Biochemist: This site mixes acidic side chains and exposed backbone with methionine, proline and aromatic rings. How does a minibinder satisfy the polar groups while covering the greasy ones? The target is a haem-NO-binding protein from Haladaptatus.

Target sequence: MAQMATAGAEVKGDSLSSLVEGVSRLSDAYRKRVIDVLDSHGIPEPQPGEWYSLEGAINALDELVDVIGPRTVKTIGKEIPETVEWPPAIDNVEAALTALDDVYQMHHRGDVGYYEFEKTGETSGRMVCETPYPASMDQGIVEGIVKKFNNSGAFVQVEEDEAAAERTFEVSW

Starting binder: ETEEERRAEQDRVIKGALRRAARKGLTPTPASLKELREELRAALQVFENVDEADFLRRARRLAEEVRREFQ

The predicted pose of the binder on its target:
């Protein structure tokens, strides 16, 4: 049911390229694995400016979780913010978490879901992830944003709120 | 990237901001856009050199589409 909601939706190759480049920062073996699963789902060598089936991308990422596990997929997700082209105005954790949905909507079209950030303290907040992407990848992306934009001296903590009705992460930085 | 692609990208971001507002209980209508300015300005900051007046005119037009989604 949730997977069928992505039928007809599309993701821009720029996002898929950021994923591939992000995983490359970790391991050439994982880079090759990510490229192979994308290819097997109709996405050979994603190109910036081109649009690809979101359903295909999600099926590839779900297979990736099955093969290498959610902890590793979270680690891969954590590298993606390092390879994303962020708008120049985005230069701190709060701004990046707030802008995540805007960046997501730039690179997705159709019925694609959303991210929704709510600040809860000076350096804390909640991120609702109503996306078709694996939960481990979403968690990794949130952690990676905090890691990328965090000023020195702050600890990064991202925990899933398993009691929430929607996929939700409590974030502090 | 063509001008058409750039405007389509902006429209997706505008609609996203309007949907965020609607999820918070603020129905997007031409009359309610003043209450939504913070959400729209946050979205506007993602883009460089965007004409704010044009952005808001498009938001007003797109508000009707988003409202229909939430009916």
């Amino acid at each position: 049911m949730a997977q069928m909601a992505t039928a007809g939706a599309e993701v821009k190759g720029d996002s898929l390229s950021s994923l591939v480049e992000g995983v490359s920062r970790l391991s050439d073996a994982y880079r090759k694995r990510v490229i192979d699963v994308l290819d097997s789902h109709g996405i050979p060598e994603p190109q910036p400016g081109e649009w690809y089936s979101l359903e295909g991308a999600i099926n590839a990422l779900d297979e990736l979780v099955d093969v290498i596990g959610p902890r590793t997929v979270k680690t891969i997700g954590k590298e993606i913010p390092e390879t994303v082209e962020w708008p120049p105005a985005i230069d701190n954790v709060e701004a990046a978490l707030t802008a995540l949905d805007d960046v997501y909507q730039m690179h997705h079209r159709g019925d694609v879901g959303y991210y929704e950030f709510e600040k809860t303290g000076e350096t804390s907040g909640r991120m609702v992830c109503e996306t078709p992407y694996p939960a481990s990848m979403d968690q990794g992306i949130v952690e990676g944003i905090v890691k990328k934009f965090n000023n020195s001296g702050a600890f990064v903590q991202v925990e899933e709120d398993e009691a929430a009705a929607e996929r939700t992460f409590e974030v502090s930085w | 990237e063509t001008e058409e692609e750039r405007r389509a990208e902006q429209d997706r971001v505008i609609k996203g901001a309007l949907r965020r507002a609607a999820r918070k209980g603020l129905t997007p209508t031409p009359a309610s856009l003043k209450e939504l300015r913070e959400e729209l300005r946050a979205a506007l900051q993602v883009f460089e050199n965007v004409d704010e007046a044009d952005f808001l005119r498009r938001a007003r037009r797109l508000a009707e589409e988003v409202r229909r989604e939430f009916q």

Structural biologist: We can compare variants with the parent sequence, meaning the best design so far. All structures and outcomes here are computed, so each verdict rests on a prediction rather than an assay.

Biochemist: What does A43S do?

Structural biologist: Ala43, in the binder's second helix, only grazes target Asp102. With serine, the modelled interface improves greatly. The added hydroxyl hydrogen-bonds to Asp102, probably giving the carboxylate a partner for little extra bulk. A43S enters the parent sequence.

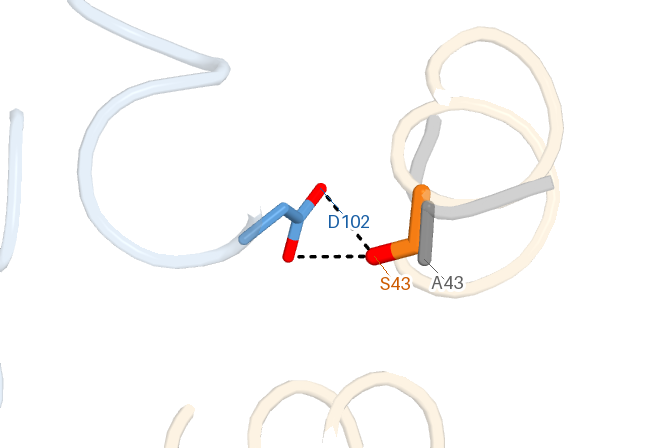
A43S beside target Asp102, with the old side chain gray, the new one orange and target residues blue. Here and below, any dashes link polar atoms that lie close in one sampled model; only those that persist from model to model count as bonds in the text.

Biochemist: And R20A, in the first helix?

Structural biologist: Arg20 forms salt bridges with target Asp101 and Asp102. Predicted binding is far weaker with alanine, and the binder has no reliable placement. A methyl group offers neither reach nor charge, which likely explains the loss.

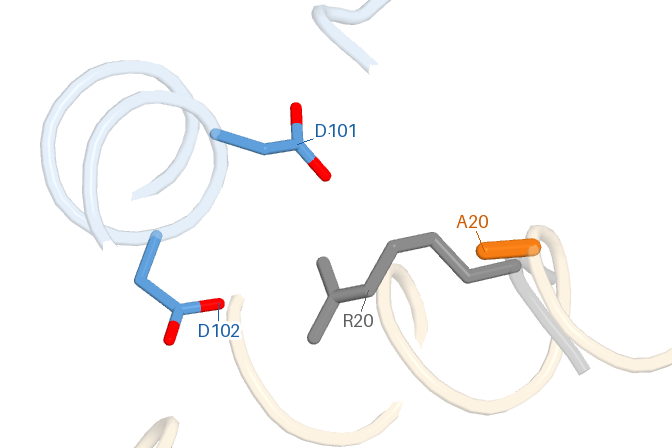
R20A laid onto the earlier pose, with target Asp101 and Asp102.

Biochemist: What about V13Y?

Structural biologist: Val13, on the same helix, rests against target Asp102 and Met106. The modelled interface deteriorates sharply. No dependable arrangement emerges, so I can only infer that tyrosine is too bulky for this spot.

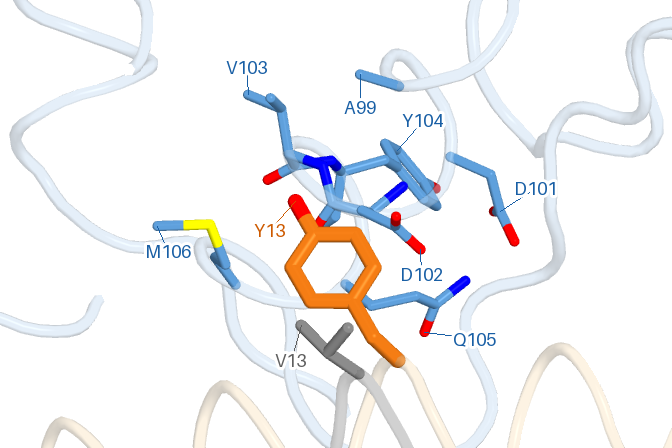
V13Y superimposed on the earlier pose, among target residues including Asp102, Gln105 and Met106.

Biochemist: How does V46L compare?

Structural biologist: Val46 lies in a binder loop, touching target Pro87, Asp102 and Met106. Predicted binding is about the same. Leucine keeps those neighbours and adds target Ile90, while binder Glu48 loses its packing against target Pro88. The changes may cancel, and valine stays.

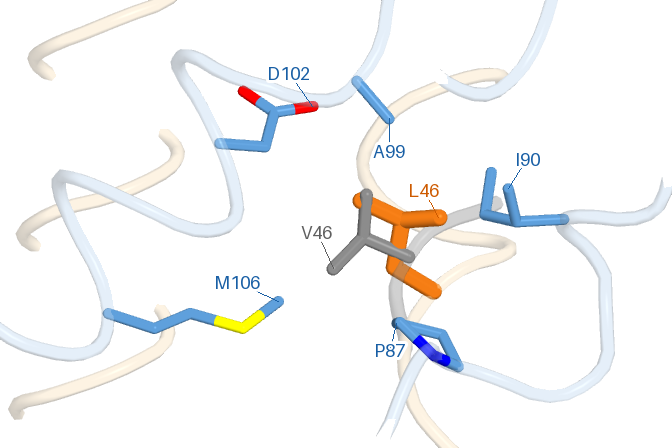
V46L with target Pro87, Ile90, Ala99, Asp102 and Met106.

Biochemist: What happens with R23L?

Structural biologist: Arg23, in the first helix, lies against target Tyr114 and makes a salt bridge with target Glu116. Leucine gives much weaker predicted binding and no trustworthy pose. Presumably a hydrophobic side chain cannot replace the charge pair.

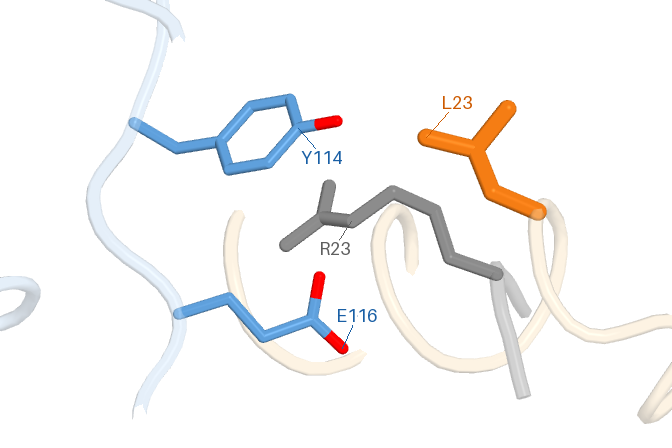
R23L laid onto the earlier pose, with target Tyr114 and Glu116.

Biochemist: And next door, K24R?

Structural biologist: Lys24 makes only glancing contact with target Glu116. The modelled interface is essentially unchanged in quality. Arginine does form a salt bridge with Glu116, but that may add little when binder Arg23 already pairs with it. The parent sequence keeps lysine.

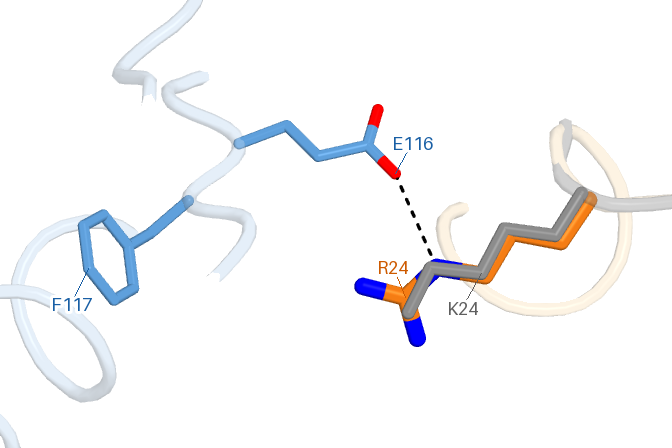
K24R near target Glu116 and Phe117.

Biochemist: What does the E9A mutation do?

Structural biologist: Glu9, early in the first helix, leans on target Met106. Predicted binding is stronger with alanine, although it hardly reaches Met106. The benefit may come from removing a carboxylate beside a hydrophobic side chain on an acidic surface. E9A is carried forward with A43S.

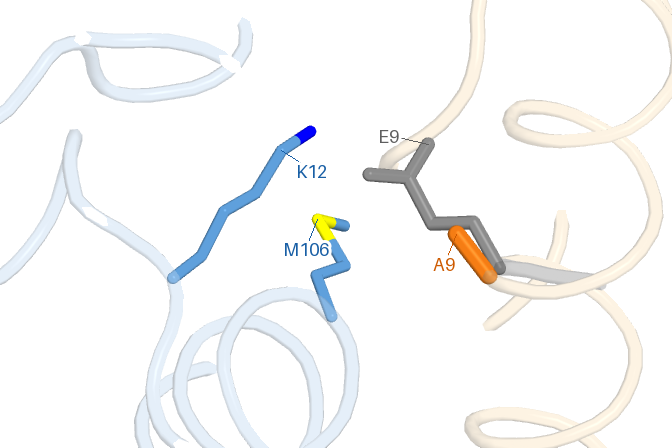
E9A with target Lys12 and Met106.

Biochemist: How about R12F?

Structural biologist: Binder Arg12, also in the first helix, lies against target Trp51, Gln105 and Arg109, and hydrogen-bonds to the target backbone at Gln105, Met106 and His108. Here the modelled interface deteriorates severely, leaving the binder's position uncertain. Phenylalanine's ring cannot donate those hydrogen bonds, which is a likely cause.

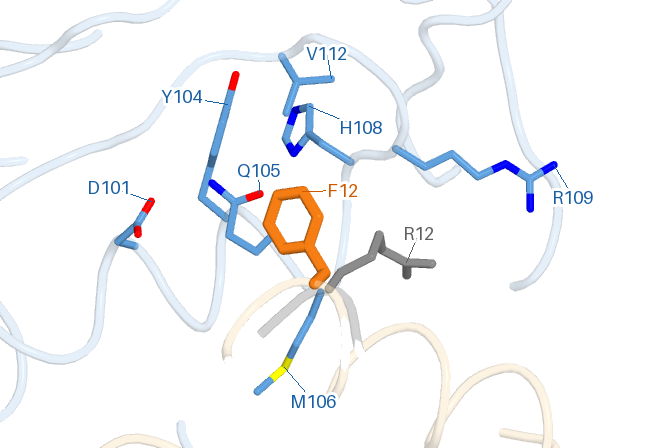
R12F overlaid on the earlier pose, near target Gln105, Met106, His108 and Arg109.

Biochemist: What follows from R20E?

Structural biologist: It reverses the charge of the arginine paired with target Asp101 and Asp102. Predicted binding is much weaker. The binder adopts a different pose, where Glu20 lies near another acid, target Asp36. Repulsion from the original aspartates plausibly disfavors the old arrangement.

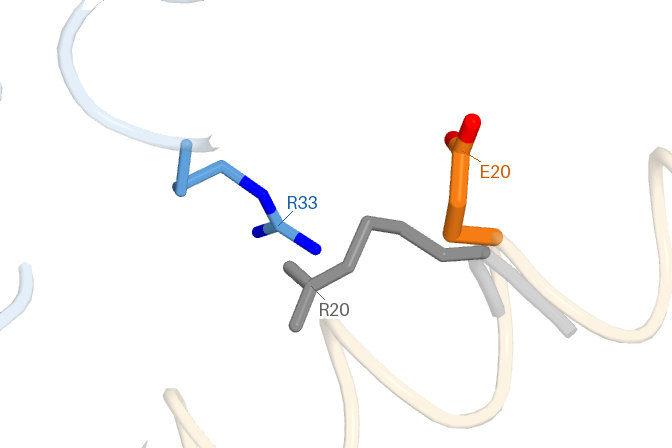
R20E with the old binder laid onto the new pose, showing target Arg33.

Biochemist: And E48I, in the loop?

Structural biologist: In the current parent sequence, Glu48 just brushes target Pro88. The modelled interface improves. Ile48 has no consistent target contact, while binder Val13 regains packing against target Met106 and binder Val46 loses it against target Pro87. These contacts do not clearly explain the gain, though shedding negative charge might help. E48I joins the parent sequence.

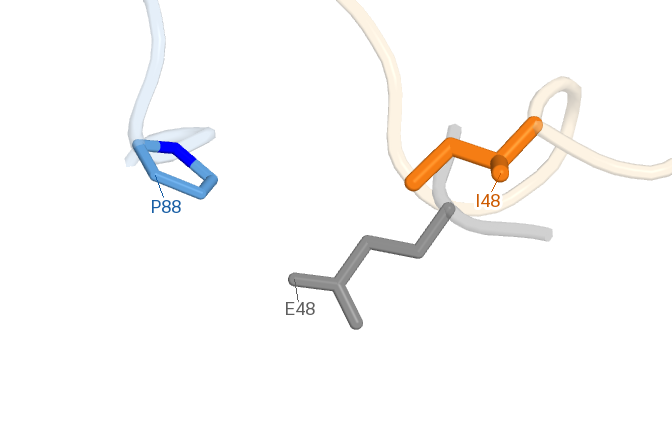
E48I with target Pro88.

Biochemist: What does R23K give?

Structural biologist: Arg23 still meets target Tyr114 and Glu116. With lysine, predicted binding is far weaker. Lys23 touches Tyr114 and hydrogen-bonds to it, and binder Val46 returns to target Pro87, but the Glu116 salt bridge is gone. Charge alone seems insufficient without arginine's reach and geometry.

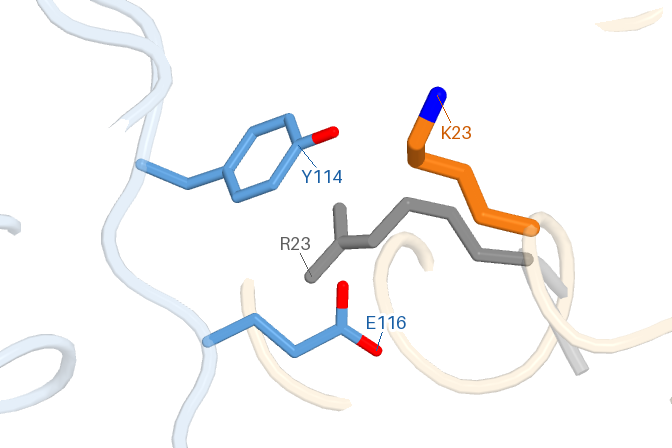
R23K beside target Tyr114 and Glu116.

Biochemist: How does the R12S variant fare?

Structural biologist: Arg12 holds the target backbone at Gln105, Met106 and His108 while touching nearby side chains. The modelled interface deteriorates greatly. Serine merely skims Gln105 and His108, and is probably too short to make those bonds.

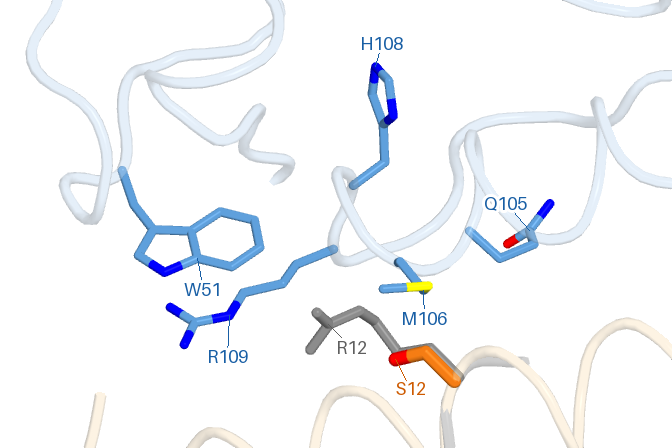
R12S with target Trp51, Gln105, Met106, His108 and Arg109.

Biochemist: And R12H?

Structural biologist: The same backbone bonds are in play, along with arginine's packing against target Trp51, Gln105 and Arg109. Predicted binding is again far weaker. Yet histidine hydrogen-bonds to the target backbone at Gln105, His108 and Gly110, bonds to the Gln105 side chain, and touches Gln105 and Arg109. Binder Val13 also gains contact with Gln105. Perhaps these cannot replace arginine's charge or its contacts with target Trp51 and Met106.

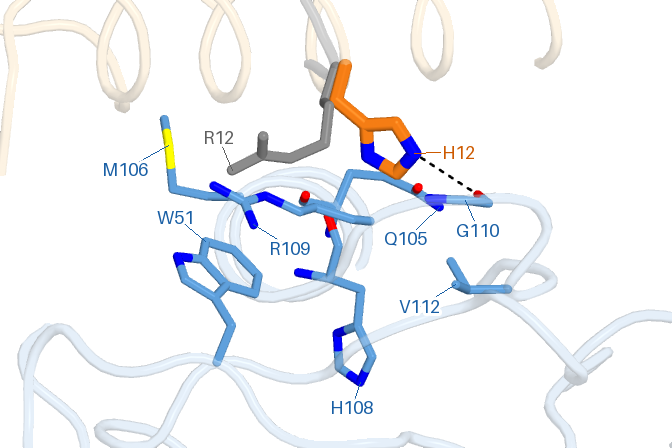
R12H among target residues including Trp51, Gln105, His108, Arg109 and Gly110.

Biochemist: What about R23L now that the parent sequence also carries E9A/E48I?

Structural biologist: Arg23 has the same target partners, Tyr114 and Glu116. Once more the modelled interface deteriorates sharply, with no convincing placement. The other mutations apparently cannot make up for the missing arginine.

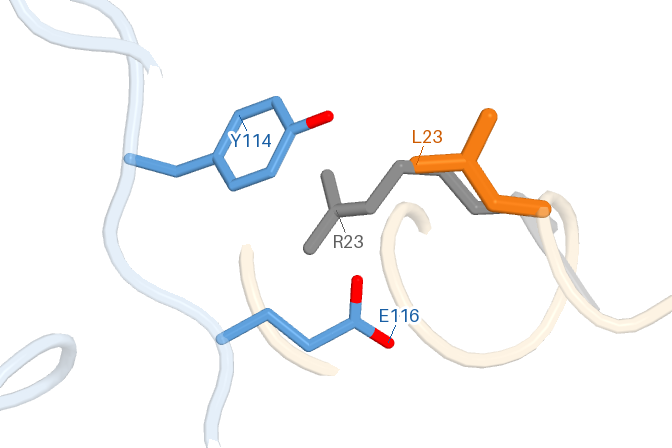
R23L with target Tyr114 and Glu116.

Biochemist: What happens with V13Q?

Structural biologist: Val13 sits against target Asp102 and Met106. Glutamine makes predicted binding much weaker, and the pose is unresolved. Taken with tyrosine, this suggests that the position suits a compact, nonpolar side chain.

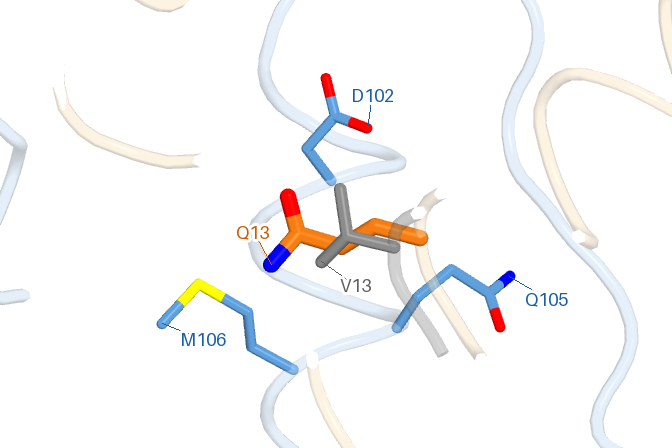
V13Q beside target Asp102, Gln105 and Met106.

Biochemist: And R12Y?

Structural biologist: Arg12 contacts target Trp51 and Arg109 and bonds to the backbone around target Met106. The modelled interface deteriorates heavily, and the binder cannot be placed with confidence. A hydroxyl on a rigid ring is probably a poor substitute for a flexible, charged hydrogen-bond donor.

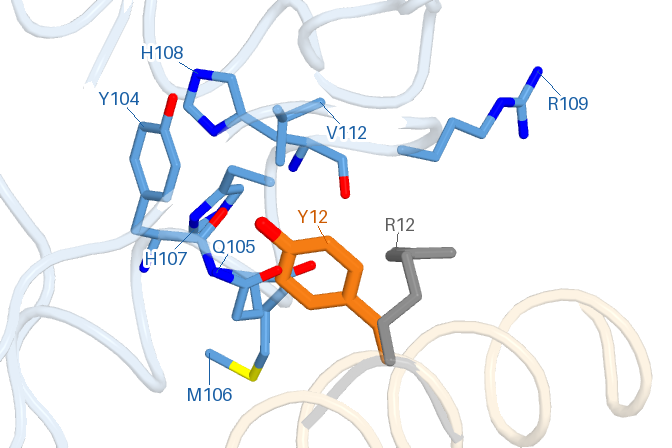
R12Y laid onto the earlier pose, near target Gln105, Met106, His108 and Arg109.

Biochemist: What does S43M do?

Structural biologist: In this parent sequence, Ser43 lightly touches target Pro87 and Ala89, and its earlier bond to target Asp102 is not evident. Predicted binding is far weaker with methionine. It reaches target Ile90 and Ala99, but binder Arg12 loses its packing against target Gln105. The added bulk may shift the binder enough to disturb that distant contact.

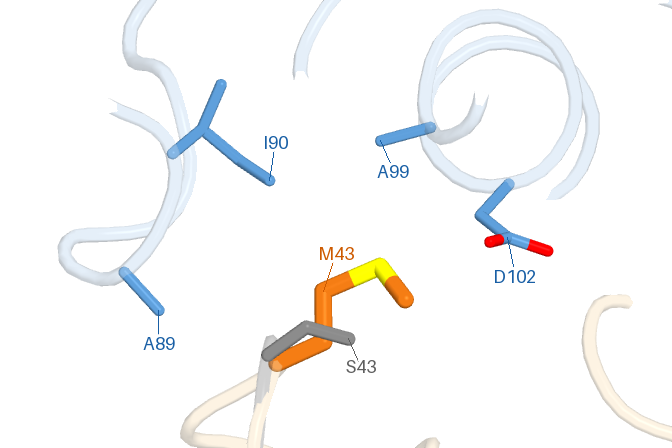
S43M with target Ala89, Ile90, Ala99 and Asp102.

Biochemist: Which variant is best overall?

Structural biologist: E9A/A43S/E48I, which has a confidently modelled interface and far stronger predicted binding than the start.

Its sequence is: ETEEERRAAQDRVIKGALRRAARKGLTPTPASLKELREELRASLQVFINVDEADFLRRARRLAEEVRREFQ

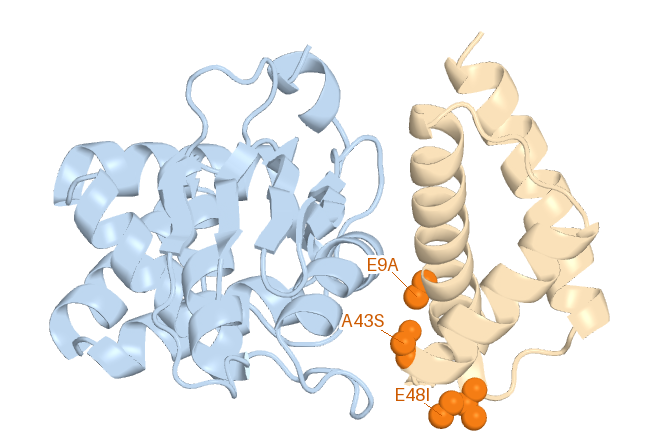
The whole final complex, with the target pale blue, the binder pale orange and the E9A/A43S/E48I side chains as orange spheres.

Biochemist: So what does this target want from a binder?

Structural biologist: The predictions favor three arginines along the binder's first helix. Arg12 bonds to the target backbone at Gln105, Met106 and His108, Arg20 pairs with target Asp101 and Asp102, and Arg23 meets target Tyr114 and Glu116. Among them, compact Val13 fits against target Asp102 and Met106. In the final binder's loop, Leu44 covers target Pro87 and Asp102 and Gln45 touches target Pro88, though no variant probes either.

The predictions also favor a small, polar serine at binder position 43, and alanine at 9 and isoleucine at 48 over glutamate. They argue against larger polar residues at 13, methionine at 43, and replacing any of the three arginines, even with histidine at 12 or lysine at 23. Extra contacts alone, as with V46L or K24R, need not strengthen predicted binding.